The target was a protein from Eurotiales fungi that contains the N-terminal domain of Stn1, a subunit of the telomere-associated CST complex.

Target sequence: MAPYVRPITTITSNSAKNNYHDAEQLTFYPAFCFKASPTHFAWVKLATSDIHRLRKRVEFADQGLFFYQNHPIRFANLIGIIIARTDVPRRTILTLDDSSGATIEVVVLKADEPSTSKSTAGIRGRTTNSNTTGEDDTLEEKGIRKEAHVTSTTHSPIDITPLRPGTLFQIKGTLSVFRSTMQVNLERFFPVPDTAAEMRFVEARCRFYLEVLSTPWFVSEGDIETLRLEADEEGEKIEEEQARARRRARRRVEREEKERLKIERAWDREEASREKDARRAREAGGELLRELEAKRKRGRDRMGS

The site combined a loop carrying Pro38, Phe41, Ala42, Trp43 and Lys45, strands carrying Phe75, Glu187 and Arg188, and a helical stretch from Asp223 to Gln242. The binder was a 70-residue minibinder.

Starting binder sequence: MLSDEQALDIVENKQIFSGQALEIRSQLRWQAKDRSPEARRELLRIAADGDFDDPEAVESAVRRALEAAS

Backbone model:
């Protein structure tokens, strides 16, 4: 094991690094390393008691990023019984008990727009039917407590009607802190059909703990260098794509401007042609008037009046 | 040790956090390094050629690659 991976040579402040983890000797890798982590992209199976032990690091701005040892964790995967369900103005709070010695609140946002009418609330009940697609009748005739819920990440509709007290579910969600207490923001849930399925989940959770979480995450110096180079290349590709997109947008604007000017020039040519024709008409009319006047003068001269 | 489930989590994250296809491709490439030669070949192909605007097709391909290696 090599706990002194070259992060020291690339890190700006050494006092926070050493003081916090001198007893553990943990290295916290820069964010460009996280794609190599077994935890950062995963729905990490965790007991609720372990979720409450996760720690935040000031060096990382991502509010949803927490650490078990030095393992970066964003997404939690839980199994447990819903023991309470409470509606408050902007969210529904579920309390989940997984028998680990702790409970955790699972929060689901309400898609509560300041609605203008009661009939709009009835229409939202319709959404429940389309969401389930099954023939389970959604006869929420009372409709008053039938709030539309959304995921916190994409605000996608989610029907949490099945998440009732006394039921066993698997829950996937993101992590946050509210009033100094960890909570889970619901993204997905799955029914757990029987005790055998529950025990398989718990077994997988324990295996992941033993194989991954129980020991510090290690990245070799060679891998850090590779990850750094890959991150630099990815950043350059993104900048090139943005530059190309800006050039395409600019060329589109230029084409539209040229077409507009072309139309204006065509309009100006047509107007000049109409003006030329009008001038010819005035000139021809003037000649005609002079001719008529000359005839009138000759006629007056012959009559002698 | 990266499990089969973790490889599928990479694809699931694309479904939730759309617009990060480049990151997900990079994650798949990196995580494939610890797999059997058969699985690694297929995961790298998916990372290079997968249509991440069609997440169900990519998920099916990842499952198939993992099953073929087991």
């Amino acid at each position: 094991m090599a706990p002194y991976v070259r992060p020291i040579t690339t890190i700006t402040s050494n006092s926070a690094k050493n003081n916090y983890h001198d007893a553990e000797q943990l290295t916290f890798y820069p964010a460009f390393c996280f794609k190599a982590s077994p935890t950062h992209f995963a729905w990490v199976k965790l007991a609720t008691s372990d979720i409450h032990r996760l720690r935040k690091r000031v060096e990382f701005a991502d509010q949803g990023l927490f650490f078990y040892q030095n393992h970066p964790i964003r997404f939690a995967n839980l199994i447990g019984i819903i023991i309470a369900r409470t509606d408050v103005p902007r969210r529904t709070i579920l309390t989940l008990d997984d028998s680990s010695g702790a409970t955790i609140e699972v929060v689901v946002l309400k898609a509560d727009e300041p609605s203008t009418s009661k009939s709009t609330a009835g229409i939202r009940g319709r959404t429940t039917n389309s969401n389930t697609t099954g023939e389970d009748d959604t006869l929420e005739e009372k409709g008053i407590r039938k709030e539309a819920h959304v995921t916190s990440t994409t605000h996608s509709p989610i029907d949490i009607t099945p998440l009732r007290p006394g039921t066993l579910f698997q829950i996937k969600g993101t992590l946050s802190v509210f009033r100094s207490t960890m909570q889970v923001n619901l993204e997905r849930f799955f029914p757990v059909p029987d005790t055998a399925a529950e025990m398989r989940f718990v077994e997988a959770r324990c295996r992941f703990y033993l194989e991954v979480l129980s020991t510090p995450w290690f990245v070799s110096e060679g891998d850090i260098e590779t990850l750094r180079l890959e991150a630099d290349e990815e950043g350059e590709k993104i900048e090139e794509e943005q530059a190309r997109a800006r050039r395409r947008a600019r060329r589109r604007v230029e084409r539209e401007e040229k077409e507009r000017l072309k139309i204006e020039r065509a309009w100006d040519r047509e107007e000049a042609s109409r003006e030329k024709d009008a001038r010819r008409a005035r000139e021809a009319g003037g000649e005609l008037l002079r001719e008529l006047e000359a005839k009138r003068k000759r006629g007056r001269d012959r009559m002698g009046s | 040790m990266l499990s089969d489930e973790q490889a599928l989590d990479i694809v699931e994250n694309k479904q939730i956090f759309s617009g990060q296809a480049l990151e997900i491709r990079s994650q798949l490439r990196w995580q494939a390094k610890d797999r059997s030669p058969e699985a690694r070949r297929e995961l790298l192909r998916i990372a290079a050629d997968g249509d991440f605007d069609d997440p169900e097709a990519v998920e099916s391909a990842v499952r198939r690659a993992l099953e073929a290696a087991s």

The binder's first helix lay against the loop and strands, with its Asn13 hydrogen-bonded to the backbone of target Phe41. Its second helix rested Trp30 against the target's helical stretch. All structures and outcomes described here are model predictions, untested by experiment.

The first round combined the replacements K14L and E23Q. Binding-wise, the variant was predicted to be improved. Neither position, in the binder's first and second helices respectively, held a steady target contact before or after, although binder Ile16 gained contact with target Arg188. Both replacements removed a charge, but the contacts did not clearly explain the gain. Both were carried forward.

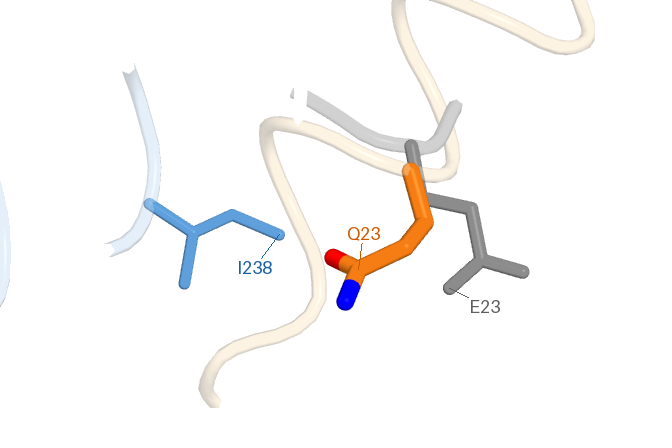
E23Q near target Ile238, with the old side chain gray, the new one orange and the target blue. In every panel, a dashed line is a polar contact in that particular model; the text follows the consensus of the predictions, so the two can differ.

Round 2 introduced N13Y, Q23L and S26R. The modelled variant engaged the target far less strongly than the best design so far did. Binder Asn13 had hydrogen-bonded to target Phe41 and Trp43, and binder Ser26 to target Lys35 and Glu234, while position 23 had no steady partner. Larger side chains may not have fitted these polar sites, but the variant could not be placed reliably and was dropped.

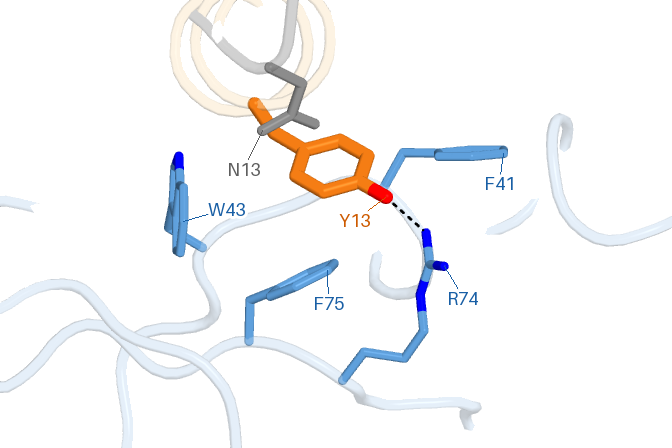
N13Y with target Phe41, Trp43, Arg74 and Phe75.

Round 3 brought I10V, I16R and L22E. In silico, affinity improved over the best design so far. Binder Val10 kept isoleucine's contact with target Phe41 and added Ala42. Binder Arg16 traded nonpolar packing for a salt bridge to target Glu187, despite the like charge of target Arg188 nearby. In the second helix, binder Glu22 lay against target Lys237 and Ile238 as leucine had, and also formed a salt bridge with the lysine. Charge pairing plausibly helped, though no replacement was tested alone. All three were kept.

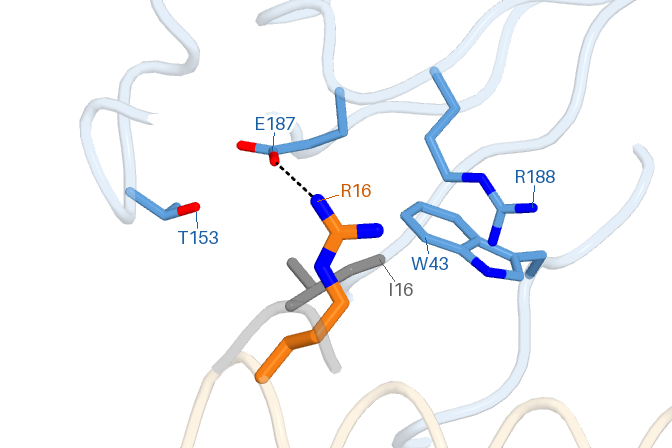
I16R with target Trp43, Thr153, Glu187 and Arg188.

Round 4 tried E5P, N13L and K33P. Predicted binding was severely impaired, and no dependable pose emerged. Binder Glu5 and Lys33 had formed salt bridges with target Lys45 and Glu230, respectively. Proline removes those charges and lacks the backbone hydrogen that helices use, while leucine cannot make asparagine's side-chain hydrogen bonds. Any of these could have contributed, and none was retained.

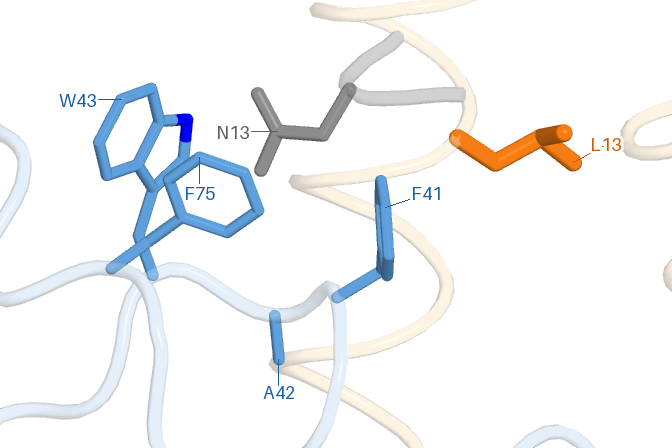
N13L laid onto the earlier design's pose, with target Phe41, Ala42, Trp43 and Phe75.

Round 5 paired L2S with L14Y. The variant was expected to engage the target much less strongly than the best design so far. Binder Leu2, in the opening loop, had rested on target Pro38, and binder Leu14 had by now settled against target Phe41. Neither new residue held a steady contact, suggesting a loss of useful hydrophobic packing. Both leucines stayed.

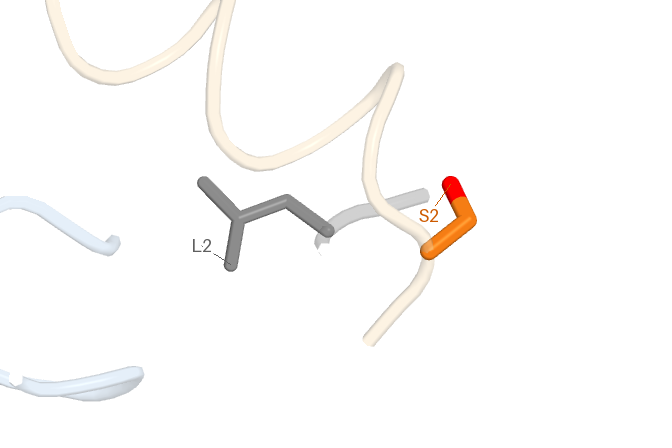
L2S, with the old binder laid onto the new pose and no target residue close enough to draw.

Round 6 made N13I and R16H. Computed affinity declined relative to the best design so far. Binder Ile13 still nestled among target Phe41, Trp43 and Phe75, but lost the hydrogen bond to the Phe41 backbone. Binder His16 offered target Glu187 a hydrogen bond in place of a salt bridge. Packing apparently did not make up for the altered polar contacts, and the pair was discarded.

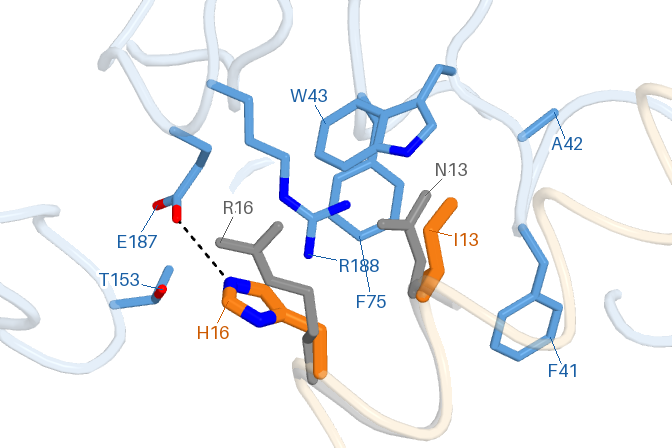
N13I and R16H with target Phe41, Trp43, Phe75 and Glu187.

Round 7 combined E12R, F17M and E22Q. Binding, as modelled, was greatly impaired. Reversing the charge at binder position 12 removed its salt bridge to target Arg188, and neutral Gln22 lost the one to target Lys237. Binder Phe17 had spanned target Trp43, Phe75, Thr153 and Glu187, whereas methionine reached only Phe75. Binder Glu5 and Asp9 also lost contacts, suggesting that the first helix had loosened. Nothing was kept.

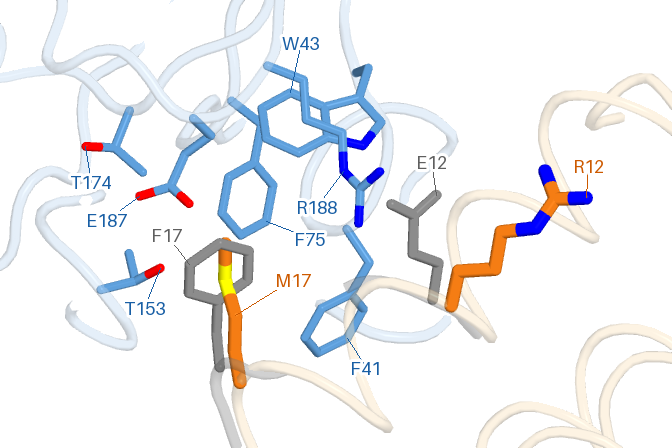
F17M and E12R with target Trp43, Phe75, Thr153, Glu187 and Arg188.

Round 8 tested Q6V, Q20N and E59Q. The variant was predicted to engage the target about as strongly as the best design so far. Binder position 6 exchanged target Phe208 for Pro38, the shorter Asn20 only grazed target Ile238 where glutamine had packed, and position 59 in the fourth helix had no steady contact either way. The set was not adopted.

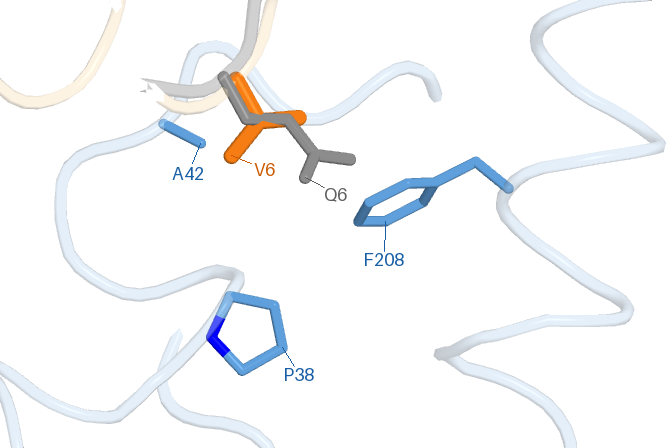
Q6V with target Pro38, Ala42 and Phe208.

Round 9 introduced Q20N, Q23V and L44R. In silico, affinity fell far below that of the best design so far. Binder Asn20 and Val23 merely brushed target Ile238, while binder Asp9 lost its hydrogen bond to target Trp43 and binder Arg16 its salt bridge. Position 44, in the binder's third helix, had no steady target contact, so a charge there may have disturbed the binder's own fold. The variant was set aside.

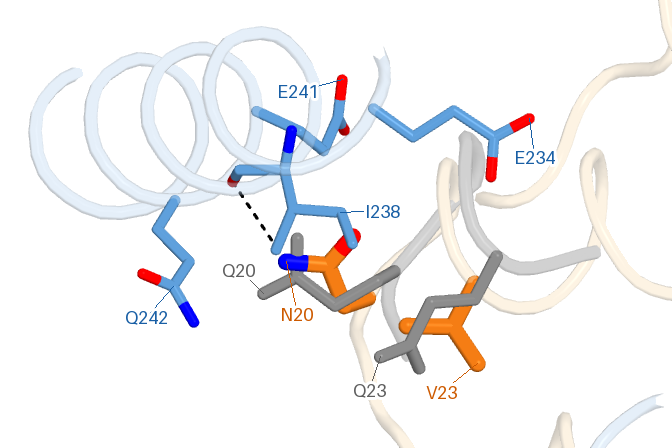
Q20N and Q23V with target Glu234, Ile238, Glu241 and Gln242.

Round 10 brought L2V, N13D and E22M. Binding-wise, the variant was predicted to be badly impaired, and its placement was uncertain. Aspartate resembles asparagine in shape but, when charged, cannot donate a side-chain hydrogen bond, which may have mattered beside the target's Phe41 backbone. Methionine could not pair with target Lys237, and valine offered less reach toward target Pro38. All three were dropped.

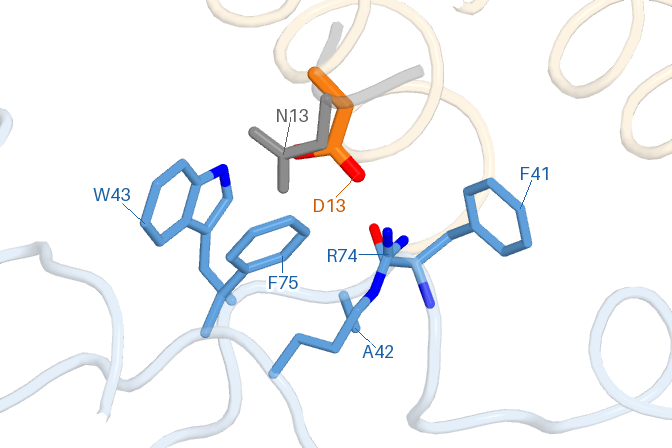
N13D with target Phe41, Ala42, Trp43, Arg74 and Phe75.

Round 11 paired V10I with Q15L. In the model, the variant engaged the target roughly as strongly as the best design so far did. Binder Ile10 covered target Phe41 and Ala42 just as valine had, and position 15 still had no steady partner. The salt bridge from binder Arg16 to target Glu187 disappeared as other contacts formed, suggesting it was dispensable. Neither replacement was taken up.

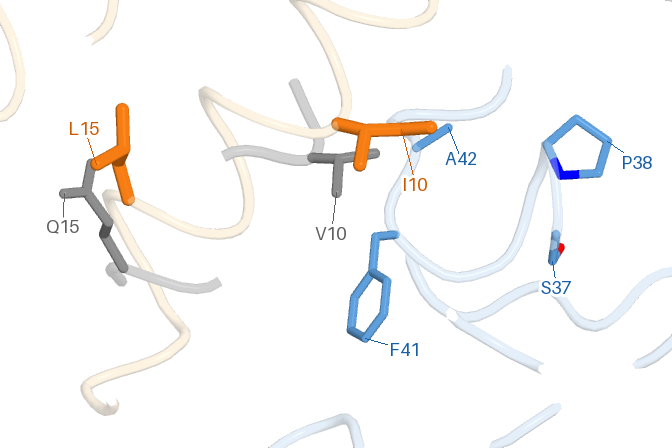
V10I and Q15L with target Ser37, Pro38, Phe41 and Ala42.

Round 12 tried E5K, R16K and F17P. Computed affinity dropped steeply relative to the best design so far, with no trustworthy pose. Binder Lys5 would have faced the like charge of target Lys45, and Pro17 removed a well-packed aromatic ring while probably straining the helix. These seemed likelier causes than the charge-preserving R16K, but all three were rejected together.

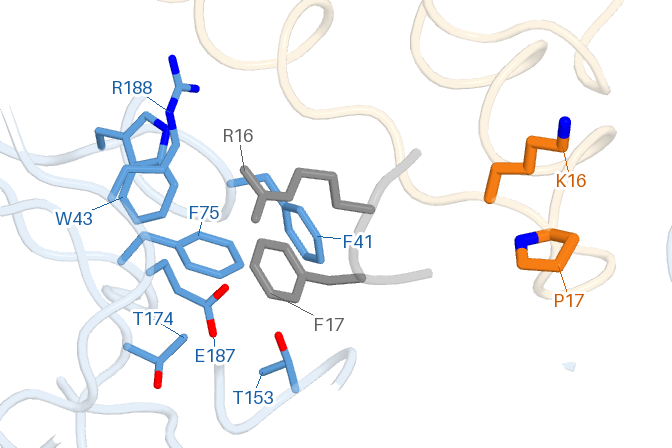
F17P and R16K laid onto the earlier design's pose, with target Trp43, Phe75, Thr153, Glu187 and Arg188.

Round 13 made D9N and L14Y. Predicted binding was heavily impaired. Binder Asn9 stayed against target Ala42 and Trp43 but lost aspartate's hydrogen bond to the Trp43 backbone, perhaps because an amide is a weaker acceptor than a carboxylate. Binder Tyr14 kept contact with target Phe41, while binder Arg25 lost a salt bridge to target Glu241. Since L14Y also appeared in round 5, the loss could not be pinned on D9N. Neither was kept.

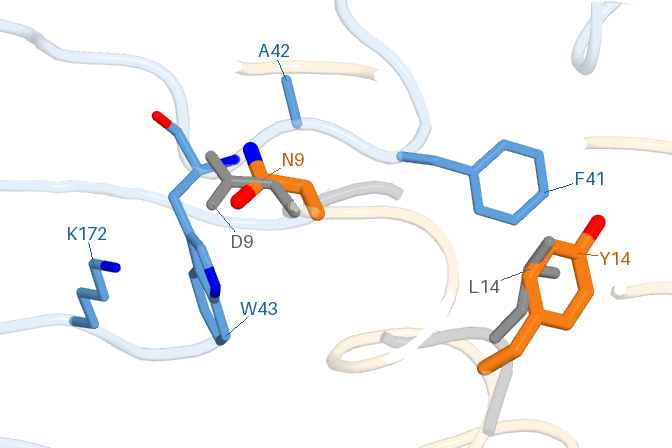
D9N and L14Y with target Phe41, Ala42, Trp43 and Lys172.

Round 14 combined V10P, F17I and E22K. The variant was computed to engage the target far less strongly than the best design so far, and no reliable arrangement was found. Proline probably disrupted the binder's first helix where it met target Phe41, isoleucine lacked phenylalanine's broad ring, and binder Lys22 would have repelled target Lys237. The variant was discarded.

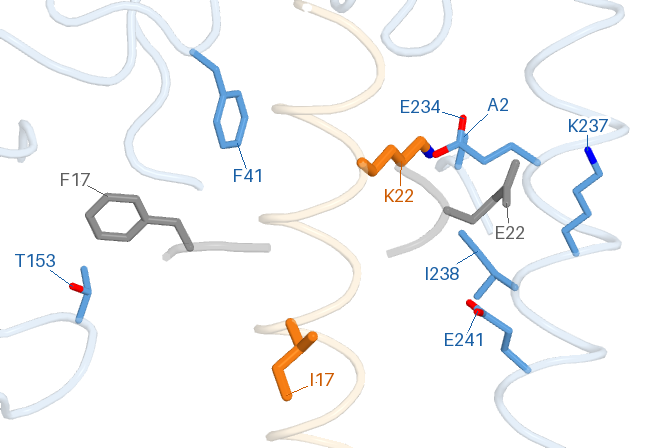
E22K and F17I laid onto the earlier design's pose, with target Phe41, Thr153, Glu234, Lys237 and Ile238.

Round 15 tested E5M and E12Q. In silico, affinity declined sharply from the best design so far. Binder Met5 lost the salt bridge to target Lys45, and binder Gln12 only skimmed target Trp43 and Arg188 instead of pairing with the arginine. With other contacts unchanged, at least one of these negative charges appeared important. Both glutamates stayed.

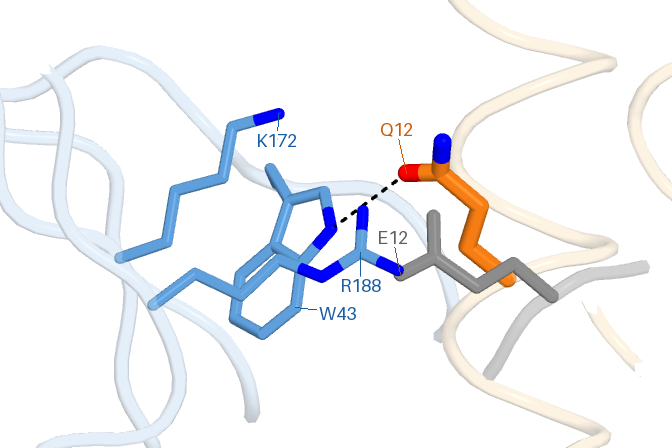
E12Q with target Trp43, Lys172 and Arg188.

Round 16 introduced Q6V, Q20N and Q23V. Binding-wise, the modelled variant was improved. Binder Val6 lay against target Pro38 instead of Phe208. Binder Asn20, in the loop between the first two helices, hydrogen-bonded to the backbone of target Ile238 and touched Glu241, while binder Val23 made nonpolar contact with target Ile238, which glutamine had scarcely reached. Binder Glu22 lost its salt bridge, but binder Ser26 and Arg29 gained polar contacts with target Glu234. Overlapping sets in rounds 8 and 9 had brought no gain, so the benefit seemed to depend on the combination. All three were carried forward.

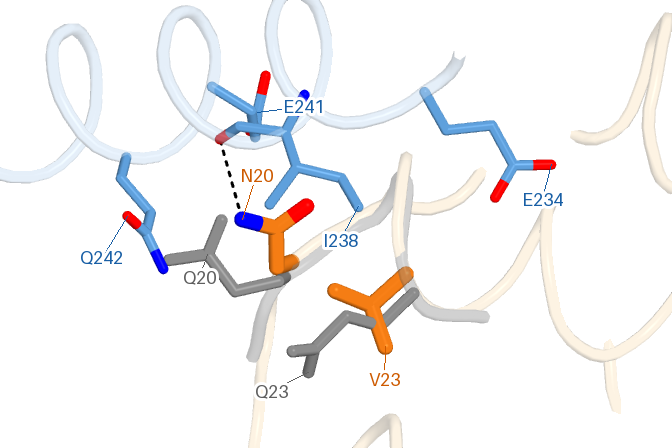
Q20N and Q23V with target Glu234, Ile238, Glu241 and Gln242.

Round 17 brought L2P, L14E and R16S. The variant was predicted to engage the target much less strongly than the best design so far. Binder Pro2 let go of target Pro38, binder Glu14 set a charge against the nonpolar ring of target Phe41, and binder Ser16 replaced a like-charge approach to target Arg188 with a hydrogen bond. The pose shifted, and binder Asn20 lost its new contacts. These losses apparently outweighed any relief of repulsion, and the set was dropped.

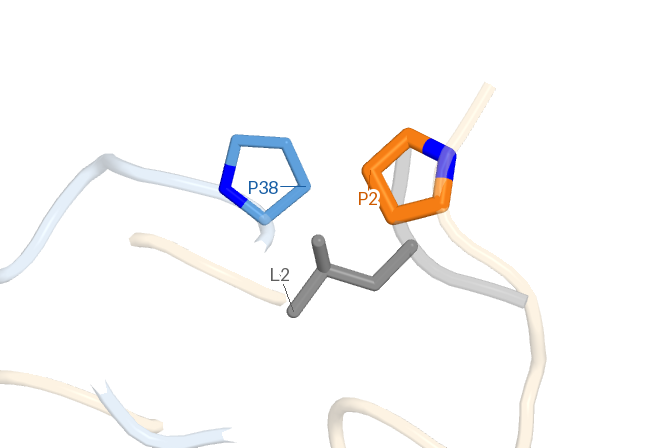
L2P near target Pro38, with the old binder laid onto the new pose.

The best design overall came from round 16 and was predicted to bind far better than the start. It carried Q6V, I10V, K14L, I16R, Q20N, L22E and E23V.

Final binder sequence: MLSDEVALDVVENLQRFSGNAEVIRSQLRWQAKDRSPEARRELLRIAADGDFDDPEAVESAVRRALEAAS

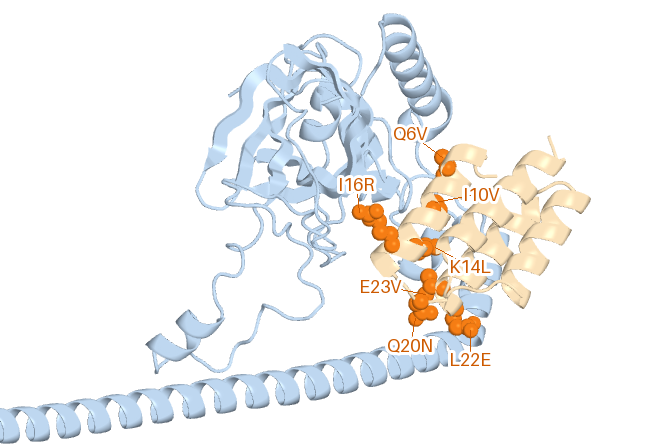
The final complex, with the target pale blue, the binder pale orange and side chains that differ from the start as orange spheres.

Because replacements came in groups, preferences at single positions remained inferences. In the binder's first helix, the predictions favored Asp9 and Asn13 for hydrogen bonds to the target's loop backbone, and acidic residues at positions 5 and 12 opposite target Lys45 and Arg188. Around these they favored nonpolar packing: leucine at 2 by target Pro38, valine or isoleucine at 10 and leucine at 14 by target Phe41, and phenylalanine at 17 by target Phe75. Arginine at 16 accompanied the best results, even without its salt bridge.

Toward the target's helical stretch, the predictions favored binder Asn20 and Val23, in combination with Val6, and glutamate at 22. Binder Ser26, Arg29 and Lys33 supplied polar contacts there, and Trp30, never varied, supplied broad packing. The predictions argued against prolines in the contacting helices, neutralizing or reversing the interface's acidic residues, tyrosine or glutamate at position 14, and every tested substitute for binder Asn13 or Phe17.